Scientist: The target is a response regulator from Alphaproteobacteria, possibly a single domain of it: MPPNARTKRIFIAEDDRNLLELLTTRLDLAGYATSFGRDGWEALEGIHSTRPAAIVLDVNMPRLDGFGVLRHLRKSPAVSNIPVMMLTARNAPNDIREALALGAKDYLAKPFNDAMLLARVARLLRPRPTAPPIVSNEVLL

The starting antibody Fv, numbered sequentially along each chain, is: VH: QVQLQESGPGLVKPSETLSLTCTVSGFSVDRHIWHWVRQAPGKGLEWLGVILPDGTTAYNTPFTSRLTISVDTSKNQFSLKLSSVTAADTAVYYCARLAAYPGEHWGQGTLVTVSS VL: EIVLTQSPDFQSVTPKEKVTITCRASQSVGIFVHWYQQKPDQSPKLLIKHTTELESGIPSRFSGSGSGTDFTLTINSLEAEDAATYYCQQYPQLLRTFGQGTKLEIK

Folding the sequences together gives this model.
Amino acid sequence: MPPNARTKRIFIAEDDRNLLELLTTRLDLAGYATSFGRDGWEALEGIHSTRPAAIVLDVNMPRLDGFGVLRHLRKSPAVSNIPVMMLTARNAPNDIREALALGAKDYLAKPFNDAMLLARVARLLRPRPTAPPIVSNEVLL
Amino acid sequence: QVQLQESGPGLVKPSETLSLTCTVSGFSVDRHIWHWVRQAPGKGLEWLGVILPDGTTAYNTPFTSRLTISVDTSKNQFSLKLSSVTAADTAVYYCARLAAYPGEHWGQGTLVTVSS
Amino acid sequence: EIVLTQSPDFQSVTPKEKVTITCRASQSVGIFVHWYQQKPDQSPKLLIKHTTELESGIPSRFSGSGSGTDFTLTINSLEAEDAATYYCQQYPQLLRTFGQGTKLEIK
């Protein structure tokens, strides 16, 4: 039997084996299904094949970095709306700015603890708030 | 069960276009990265190019002006066209999925001979 | 362009001997090397991925090592069925490059 349709699959793109094991273990213990890729090309293929509920995407990866993965995802309607959280280095404001500009929904700076990870993944999975259709130029921030 | 099967003409005239199709079963062609590899008789393996699910292609440098790889999702196929062929293009052509996970899949290969 | 050079090109070996095949890259490729086995009239078969990881179903007599520019495939106790041509392949980017191959024959 395939996993329960209500079980959310999180895709993890991370080349560091220790961090990858930490991420998969913590998300598994929290009740998520997980899949992974250890470089940008493996991640891109795995995201397309598994169509996950959300993606945790490290910026620094060999072969194709996290920004490259994000750019490729945005070109494909089948996966372009999957929410992405970028894993960033400490003190990387330019990377955060670029991730958000490319459509990432959130980011998480390294180092992080389990509580931060799980809270951000849960937030990532929440549906975007939907307001009633608005035909005016009113914008609230 | 996953299967890749190459098909196309076994004989192509010099200066014409070599055209091959890989029919995929067991996987959806729009969910994976697909490769073409060839092997001239008695020679080693030569990677030709790749197509990604978003339609992006990348080709080995000697082939950038002659090679086109494309996908037909409705038939679950991907294809190779190599223009302006010469006898040097005589080879067994393989389609393949070269993913580290869950594993690789290769077609059985098809010989294409370039001769007048 | 990264060139992979294998050594030796050919080796005739006795069953149960240890066989070592080397692959040298013209530039560093990290750990991103695969090893393939190809028997006559067959498509290539993946043996080892990421330099050291045995593919599922591959006998434990096969092992891989190396990093950077120098890589080794080892067959610890050769079986008759291991007569084949062996290729290393690098893949640090989307492009793939194969070594020229090493043919093993059984004496």

Colleague: All structures and binding effects here are computed, and it would take experiments to confirm them.

Scientist: What happens with light Leu94 to Tyr?

Colleague: This CDR-L3 leucine rests against target Trp41. The variant is predicted to bind worse, so the starting design remains the current lead. No reliable binding arrangement emerges with tyrosine, which may be too bulky for the space beside the tryptophan.

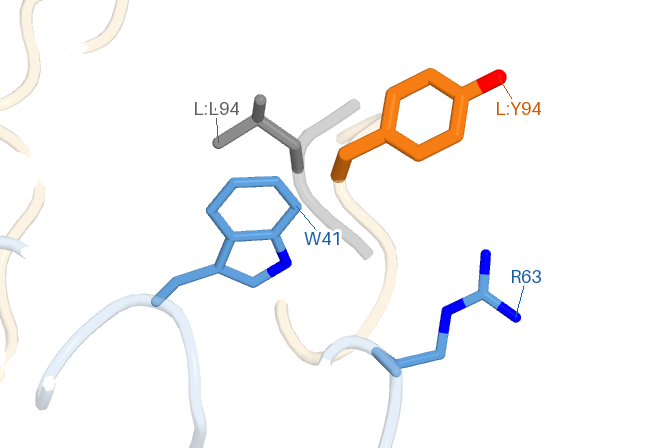
Light Leu94 to Tyr is shown near target Trp41 and Arg63, with the old side chain gray, the new one orange and target residues blue. Throughout, dashed lines are the polar contacts of just the one model drawn; only those that persist from model to model count as bonds in the text.

Scientist: And heavy Ile33 to Phe?

Colleague: In CDR-H1, the isoleucine lies against target Glu45 and hydrogen bonds to it through the backbone. The modelled interaction gets much stronger, and this becomes the current lead. Phenylalanine keeps those contacts and also reaches target Trp41 and Leu44. Covering that hydrophobic helix surface probably outweighs the polar contacts lost: the heavy His32 hydrogen bond and heavy Arg97 salt bridge to target Glu45, and the light Glu53 salt bridge to target Arg17.

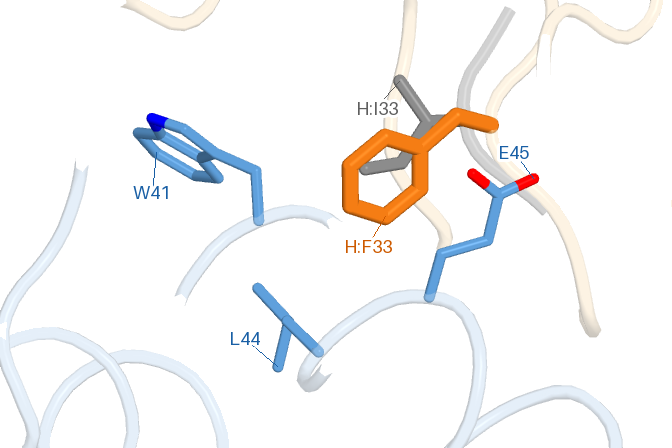
Heavy Ile33 to Phe is shown with target Trp41, Leu44 and Glu45.

Scientist: From there, what about heavy Phe33 to Asn?

Colleague: That replaces the ring spanning target Trp41, Leu44 and Glu45. Predicted binding is greatly reduced, so phenylalanine stays. The variant cannot be placed on the target with confidence, and a small polar amide is presumably a poor substitute for a broad nonpolar face.

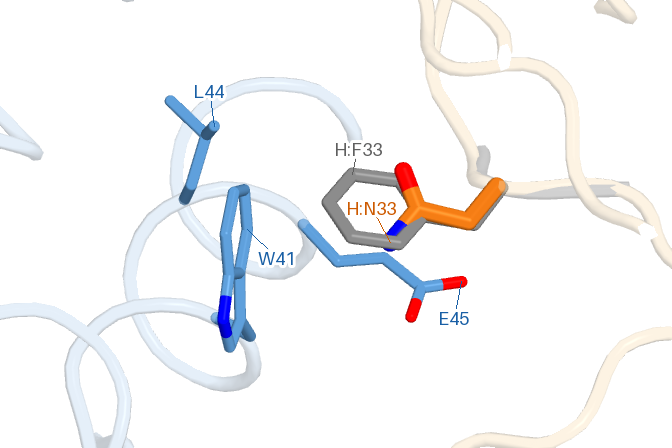
Heavy Phe33 to Asn is overlaid on the current lead's pose beside target Trp41, Leu44 and Glu45.

Scientist: How does heavy Arg31 to Asn fare together with light Phe32 to Tyr?

Colleague: The CDR-H1 arginine touches target His48 and the like-charged Arg51, and hydrogen bonds to the backbone of target Ser49. The CDR-L1 phenylalanine contacts target Asp39, Pro62 and Arg63. Predicted binding is essentially unchanged, and neither change is kept. Asparagine hydrogen bonds to target Arg51, while tyrosine retains the contacts with target Pro62 and Arg63. Hydrogen bonds from light His50 to target Glu42 and light Gln93 to target Arg63 disappear. Gains and losses may cancel, but the two changes cannot be judged separately.

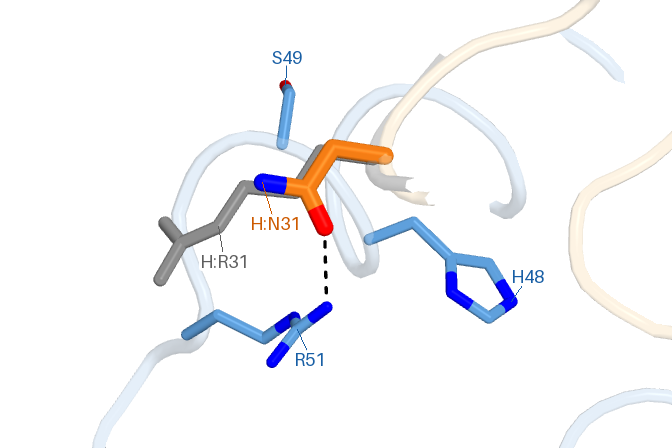
Heavy Arg31 to Asn is shown with target His48, Ser49 and Arg51.

Scientist: What does heavy Phe33 to Ser do?

Colleague: It removes the ring from target Trp41, Leu44 and Glu45, and is predicted to weaken binding sharply. The current lead stands. There is no dependable bound structure, but serine is probably too short and polar to cover this patch.

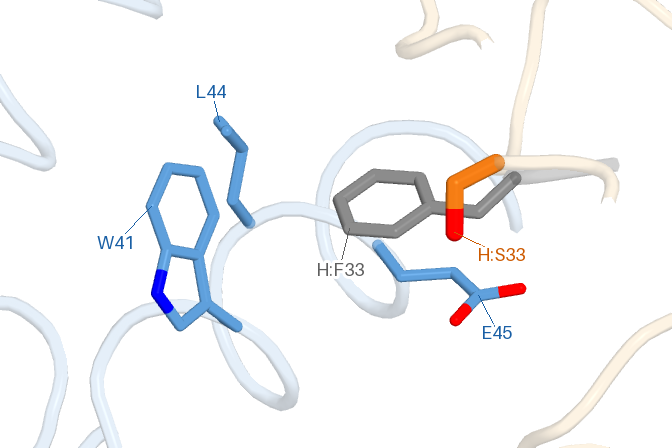
Heavy Phe33 to Ser is overlaid on the current lead's pose beside target Trp41, Leu44 and Glu45.

Scientist: And heavy Phe33 to His?

Colleague: Here a different ring replaces the one against target Trp41, Leu44 and Glu45. This variant is predicted to bind far worse and is dropped. Its placement is uncertain too. Histidine is smaller and more polar, which suggests that the site needs hydrophobic bulk and that aromatic character alone is insufficient.

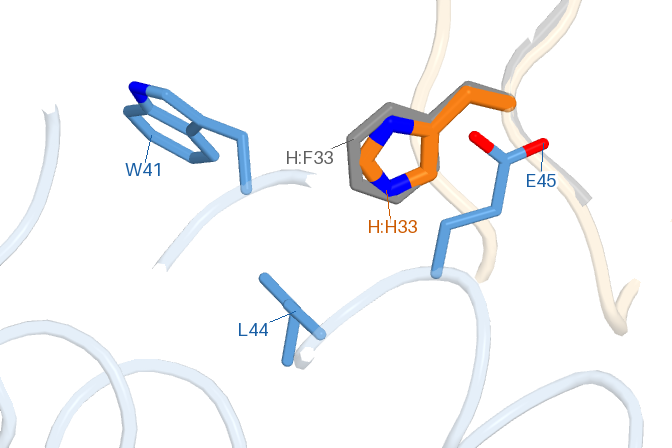
Heavy Phe33 to His is overlaid on the current lead's pose beside target Trp41, Leu44 and Glu45.

Scientist: In CDR-H2, what about heavy Pro53 to Gln?

Colleague: The proline sits against target His48. The modelled interaction gets much weaker, so proline stays. No convincing complex emerges. A longer, flexible side chain might fit poorly here, and the loop might also miss proline's restraint on its backbone.

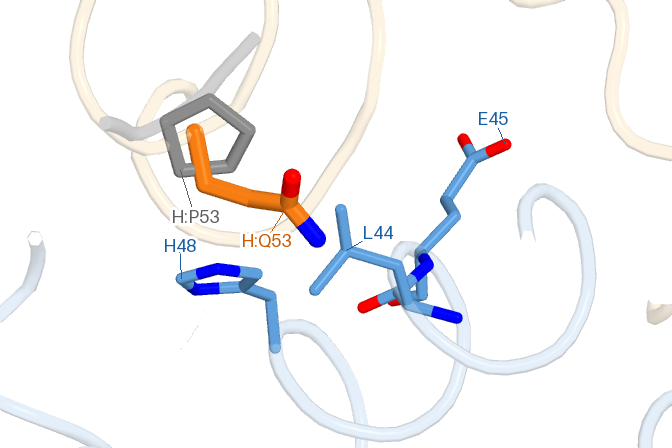
Heavy Pro53 to Gln is overlaid on the current lead's pose near target Leu44, Glu45 and His48.

Scientist: How about heavy Pro53 to Ser?

Colleague: This swaps the same ring beside target His48 for a small polar residue. It is predicted to impair binding and is not kept. Serine still touches that histidine, and light Tyr91 gains contact with target Glu42. However, heavy Asp54 loses its packing with target Lys75, and target Arg63 loses its contact with light Phe32 and hydrogen bond with light Tyr91. Both replacements fit the idea that proline shapes the loop and helps seat the antibody.

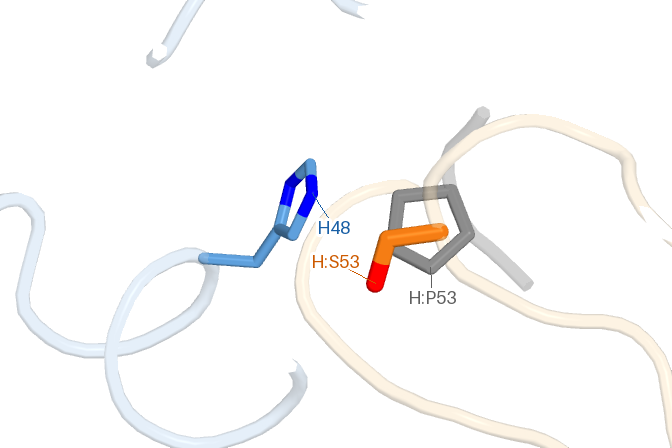
Heavy Pro53 to Ser is shown with target His48.

Scientist: What follows from heavy Thr56 to Ser?

Colleague: This CDR-H2 threonine leans on target His72 and hydrogen bonds to target Lys75. Predicted binding is improved, making this the current lead. Serine only grazes those residues, and other contacts fall away: heavy Tyr101 with target Phe36, light Phe32 with target Asp39, and light His50 with target Glu42. The contacts do not explain the gain.

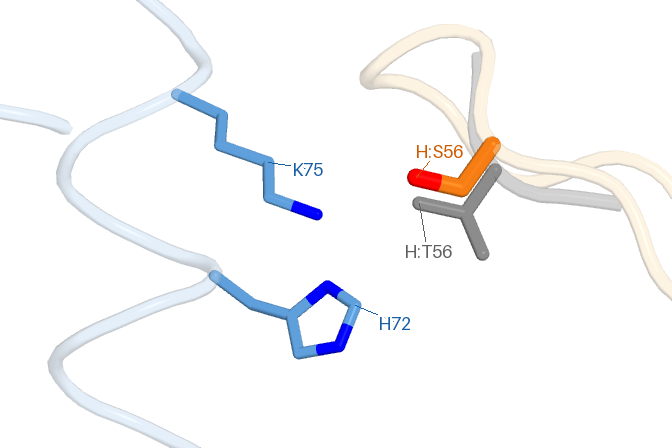
Heavy Thr56 to Ser is shown with target His72 and Lys75.

Scientist: What if heavy Asp54 to Gln comes with light Tyr91 to Lys?

Colleague: The CDR-H2 aspartate hydrogen bonds to target His72 and touches target Lys75. The CDR-L3 tyrosine lies along target Arg63 and makes a backbone hydrogen bond to it. The pair is predicted to bind worse, and both are dropped. Each new residue keeps the hydrogen bond but loses the packing, and lysine adds salt bridges to target Asp39 and Glu42. Heavy Leu52 also leaves target Trp41. Lost packing may outweigh the new charge pairs, though either change could be responsible.

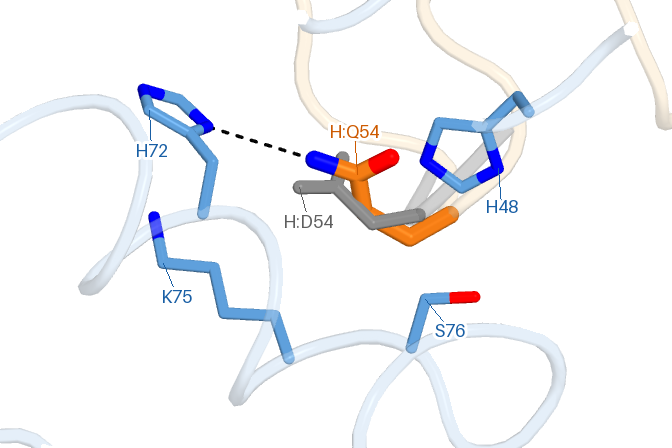
Heavy Asp54 to Gln is shown with target His48, His72, Lys75 and Ser76.

Scientist: And light Leu94 to Pro?

Colleague: The leucine still contacts target Trp41. Replacing it is predicted to weaken binding, so it stays. Proline also touches the tryptophan, but heavy Arg31 loses target His48, and heavy Asp54 trades its hydrogen bond to target His72 for a salt bridge to target Lys75. Taken with the tyrosine variant, this suggests that leucine's size and shape suit the site.

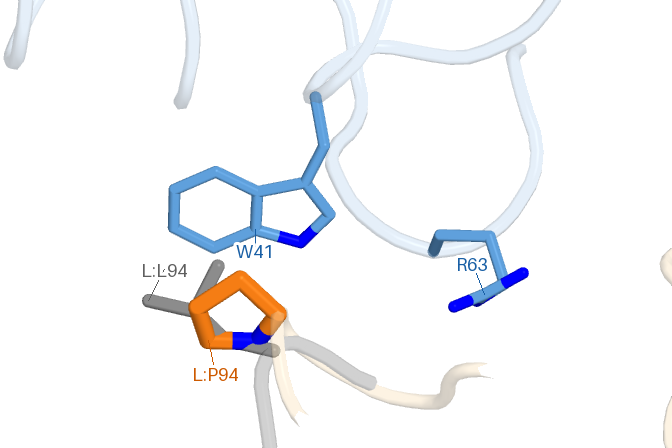
Light Leu94 to Pro is shown near target Trp41 and Arg63.

Scientist: How does heavy Arg31 to Thr compare?

Colleague: In the current lead, arginine stretches across target His48, Ser49 and Arg51, hydrogen bonding to the serine's backbone. Predicted binding is reduced, and arginine is retained. Threonine keeps only the bond between the two backbones. It probably lacks arginine's reach, and it does not make the hydrogen bond to target Arg51 that asparagine offers.

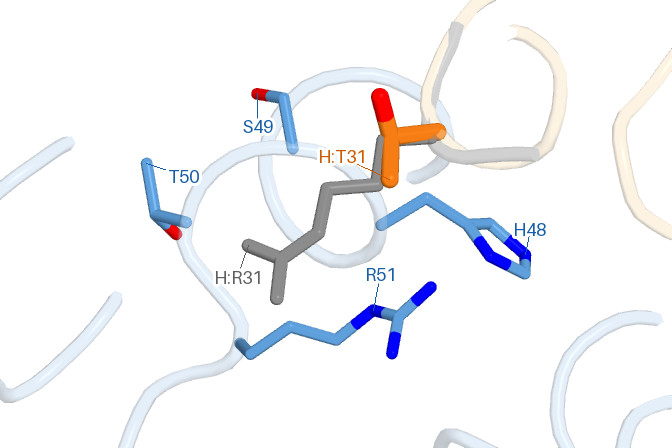
Heavy Arg31 to Thr is shown with target His48, Ser49, Thr50 and Arg51.

Scientist: What about heavy Asp54 to Leu?

Colleague: The aspartate hydrogen bonds to target His72 and rests against target Lys75. The change is predicted to impair binding severely and is discarded. With no trustworthy bound arrangement, the reason is an inference: leucine's side chain can neither hydrogen bond nor complement the nearby positive charge.

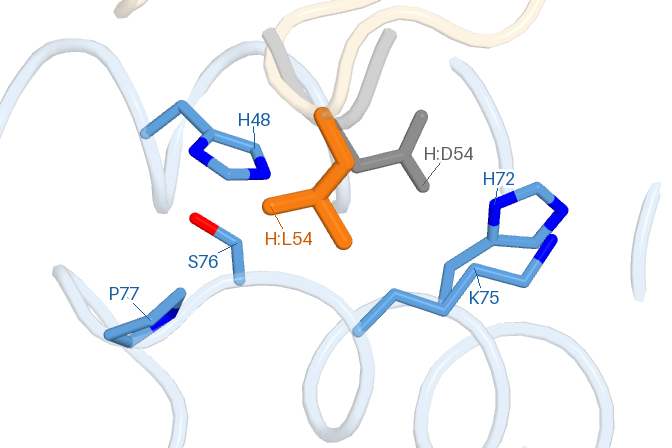
Heavy Asp54 to Leu is overlaid on the current lead's pose near target His48, His72, Lys75, Ser76 and Pro77.

Scientist: And heavy Asp54 to Glu?

Colleague: That lengthens the acidic side chain facing target His72 and Lys75. The modelled interaction gets weaker, so aspartate stays. Glutamate preserves both contacts, and some form elsewhere, including a backbone hydrogen bond from light Val29 to target Arg63. Yet heavy Arg31 parts from target His48, and heavy Leu52 from target Trp41. The same losses occur in the glutamine variant, so extra length may displace the neighbouring contacts.

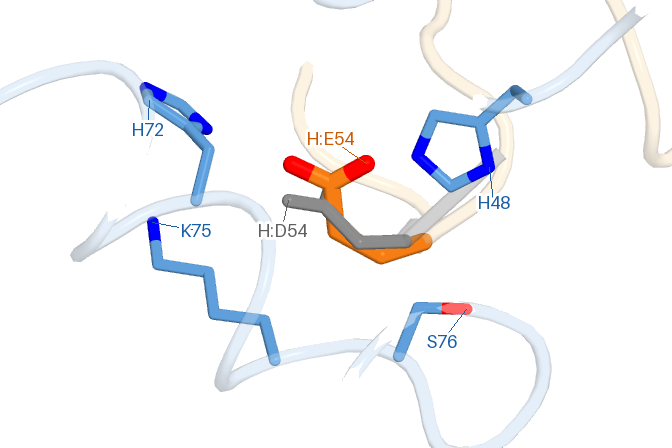
Heavy Asp54 to Glu is shown with target His48, His72, Lys75 and Ser76.

Scientist: What do light Ile31 to Lys and light Pro92 to Leu do together?

Colleague: The CDR-L1 isoleucine has no consistent target contact, and the CDR-L3 proline just brushes target Arg63. This variant is predicted to bind better, and both changes enter the current lead. Lysine makes no lasting contact either, but leucine forms a backbone hydrogen bond to target Arg63, and heavy Asp54 gains a salt bridge to target Lys75. Removing proline may let the backbone settle against the arginine, although neither change can be credited alone.

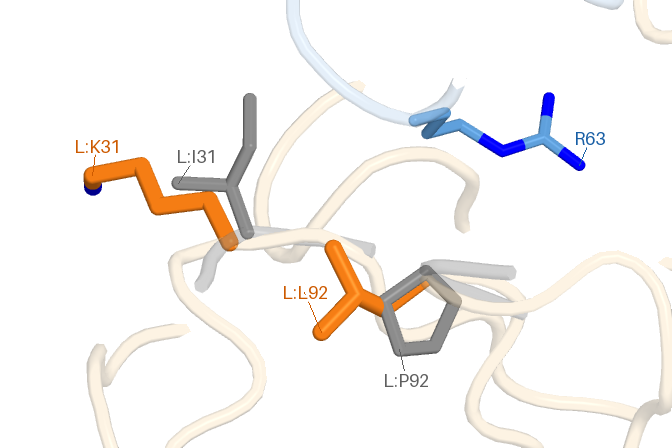
Light Pro92 to Leu and light Ile31 to Lys are shown with target Arg63.

Scientist: How about heavy Ala99 to Ser with light Tyr91 to Pro?

Colleague: The CDR-H3 alanine hardly reaches target Glu45, while the tyrosine meets target Arg63 through packing and a backbone hydrogen bond. Predicted binding is reduced, and neither change is carried forward. Serine and heavy His32 now hydrogen bond to target Glu45, though that histidine leaves target Ser49. Proline keeps the backbone bond but loses the packing, as lysine does. The tyrosine ring may therefore matter, but both variants contain a second change.

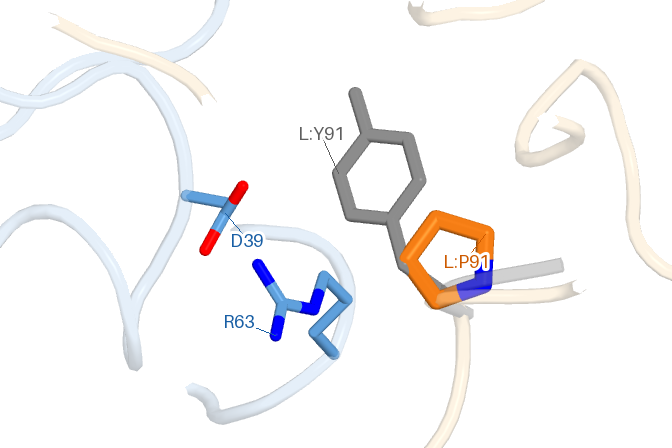
Light Tyr91 to Pro is shown with target Asp39 and Arg63.

Scientist: What does heavy Asp30 to Glu do?

Colleague: This CDR-H1 aspartate makes only glancing contact with target Arg51. Predicted binding is about the same, so the current lead stands. Glutamate is just as loosely engaged, which probably explains why its length matters little.

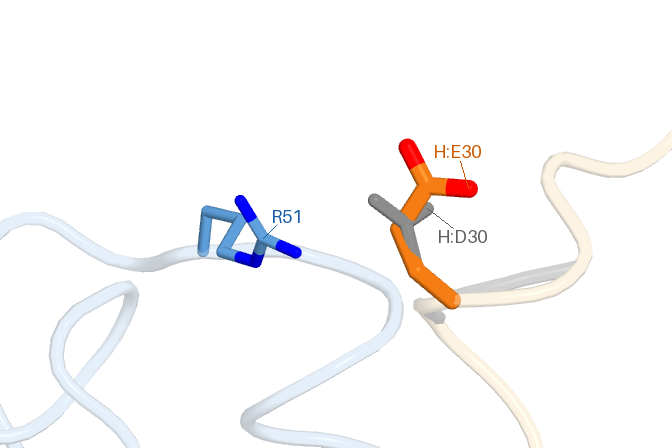
Heavy Asp30 to Glu is shown with target Arg51.

Scientist: Which design comes out best overall?

Colleague: The one carrying heavy Ile33 to Phe, heavy Thr56 to Ser, light Ile31 to Lys and light Pro92 to Leu. It is predicted to bind far better than the start, with a confidently modelled interface. Its sequence is: VH: QVQLQESGPGLVKPSETLSLTCTVSGFSVDRHFWHWVRQAPGKGLEWLGVILPDGSTAYNTPFTSRLTISVDTSKNQFSLKLSSVTAADTAVYYCARLAAYPGEHWGQGTLVTVSS VL: EIVLTQSPDFQSVTPKEKVTITCRASQSVGKFVHWYQQKPDQSPKLLIKHTTELESGIPSRFSGSGSGTDFTLTINSLEAEDAATYYCQQYLQLLRTFGQGTKLEIK

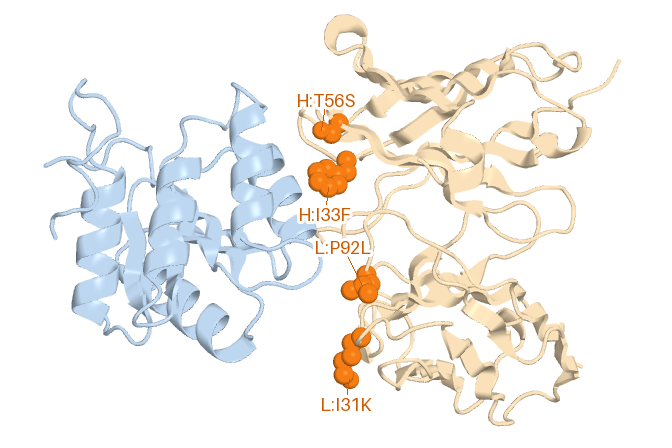
The whole final complex is shown with the target pale blue, the binder pale orange and the side chains that differ from the start as orange spheres.

Scientist: So what does this target want from a binder?

Colleague: Above all, the predictions favor a large hydrophobic ring at heavy position 33, where phenylalanine covers target Trp41, Leu44 and Glu45. Heavy Leu52 and light Leu94 add nonpolar contact with that tryptophan. Nearby, they favor rigid heavy Pro53 against target His48, short acidic heavy Asp54 at target His72 and Lys75, and small heavy Ser56, which hydrogen bonds to that lysine in the final model. Heavy Arg31 supplies reach and hydrogen bonding around target Ser49, though asparagine may be tolerated.

On the light chain, the favored design surrounds target Arg63 with the rings of light Phe32 and Tyr91 and backbone hydrogen bonds from light Tyr91 and Leu92, while light Glu53 pairs with target Arg38.

The predictions argue against small or polar residues at heavy 33, glutamine or serine at heavy 53, longer or nonpolar side chains at heavy 54, threonine at heavy 31, and tyrosine or proline at light 94. They also suggest caution about adding salt bridges or hydrogen bonds at the expense of close packing.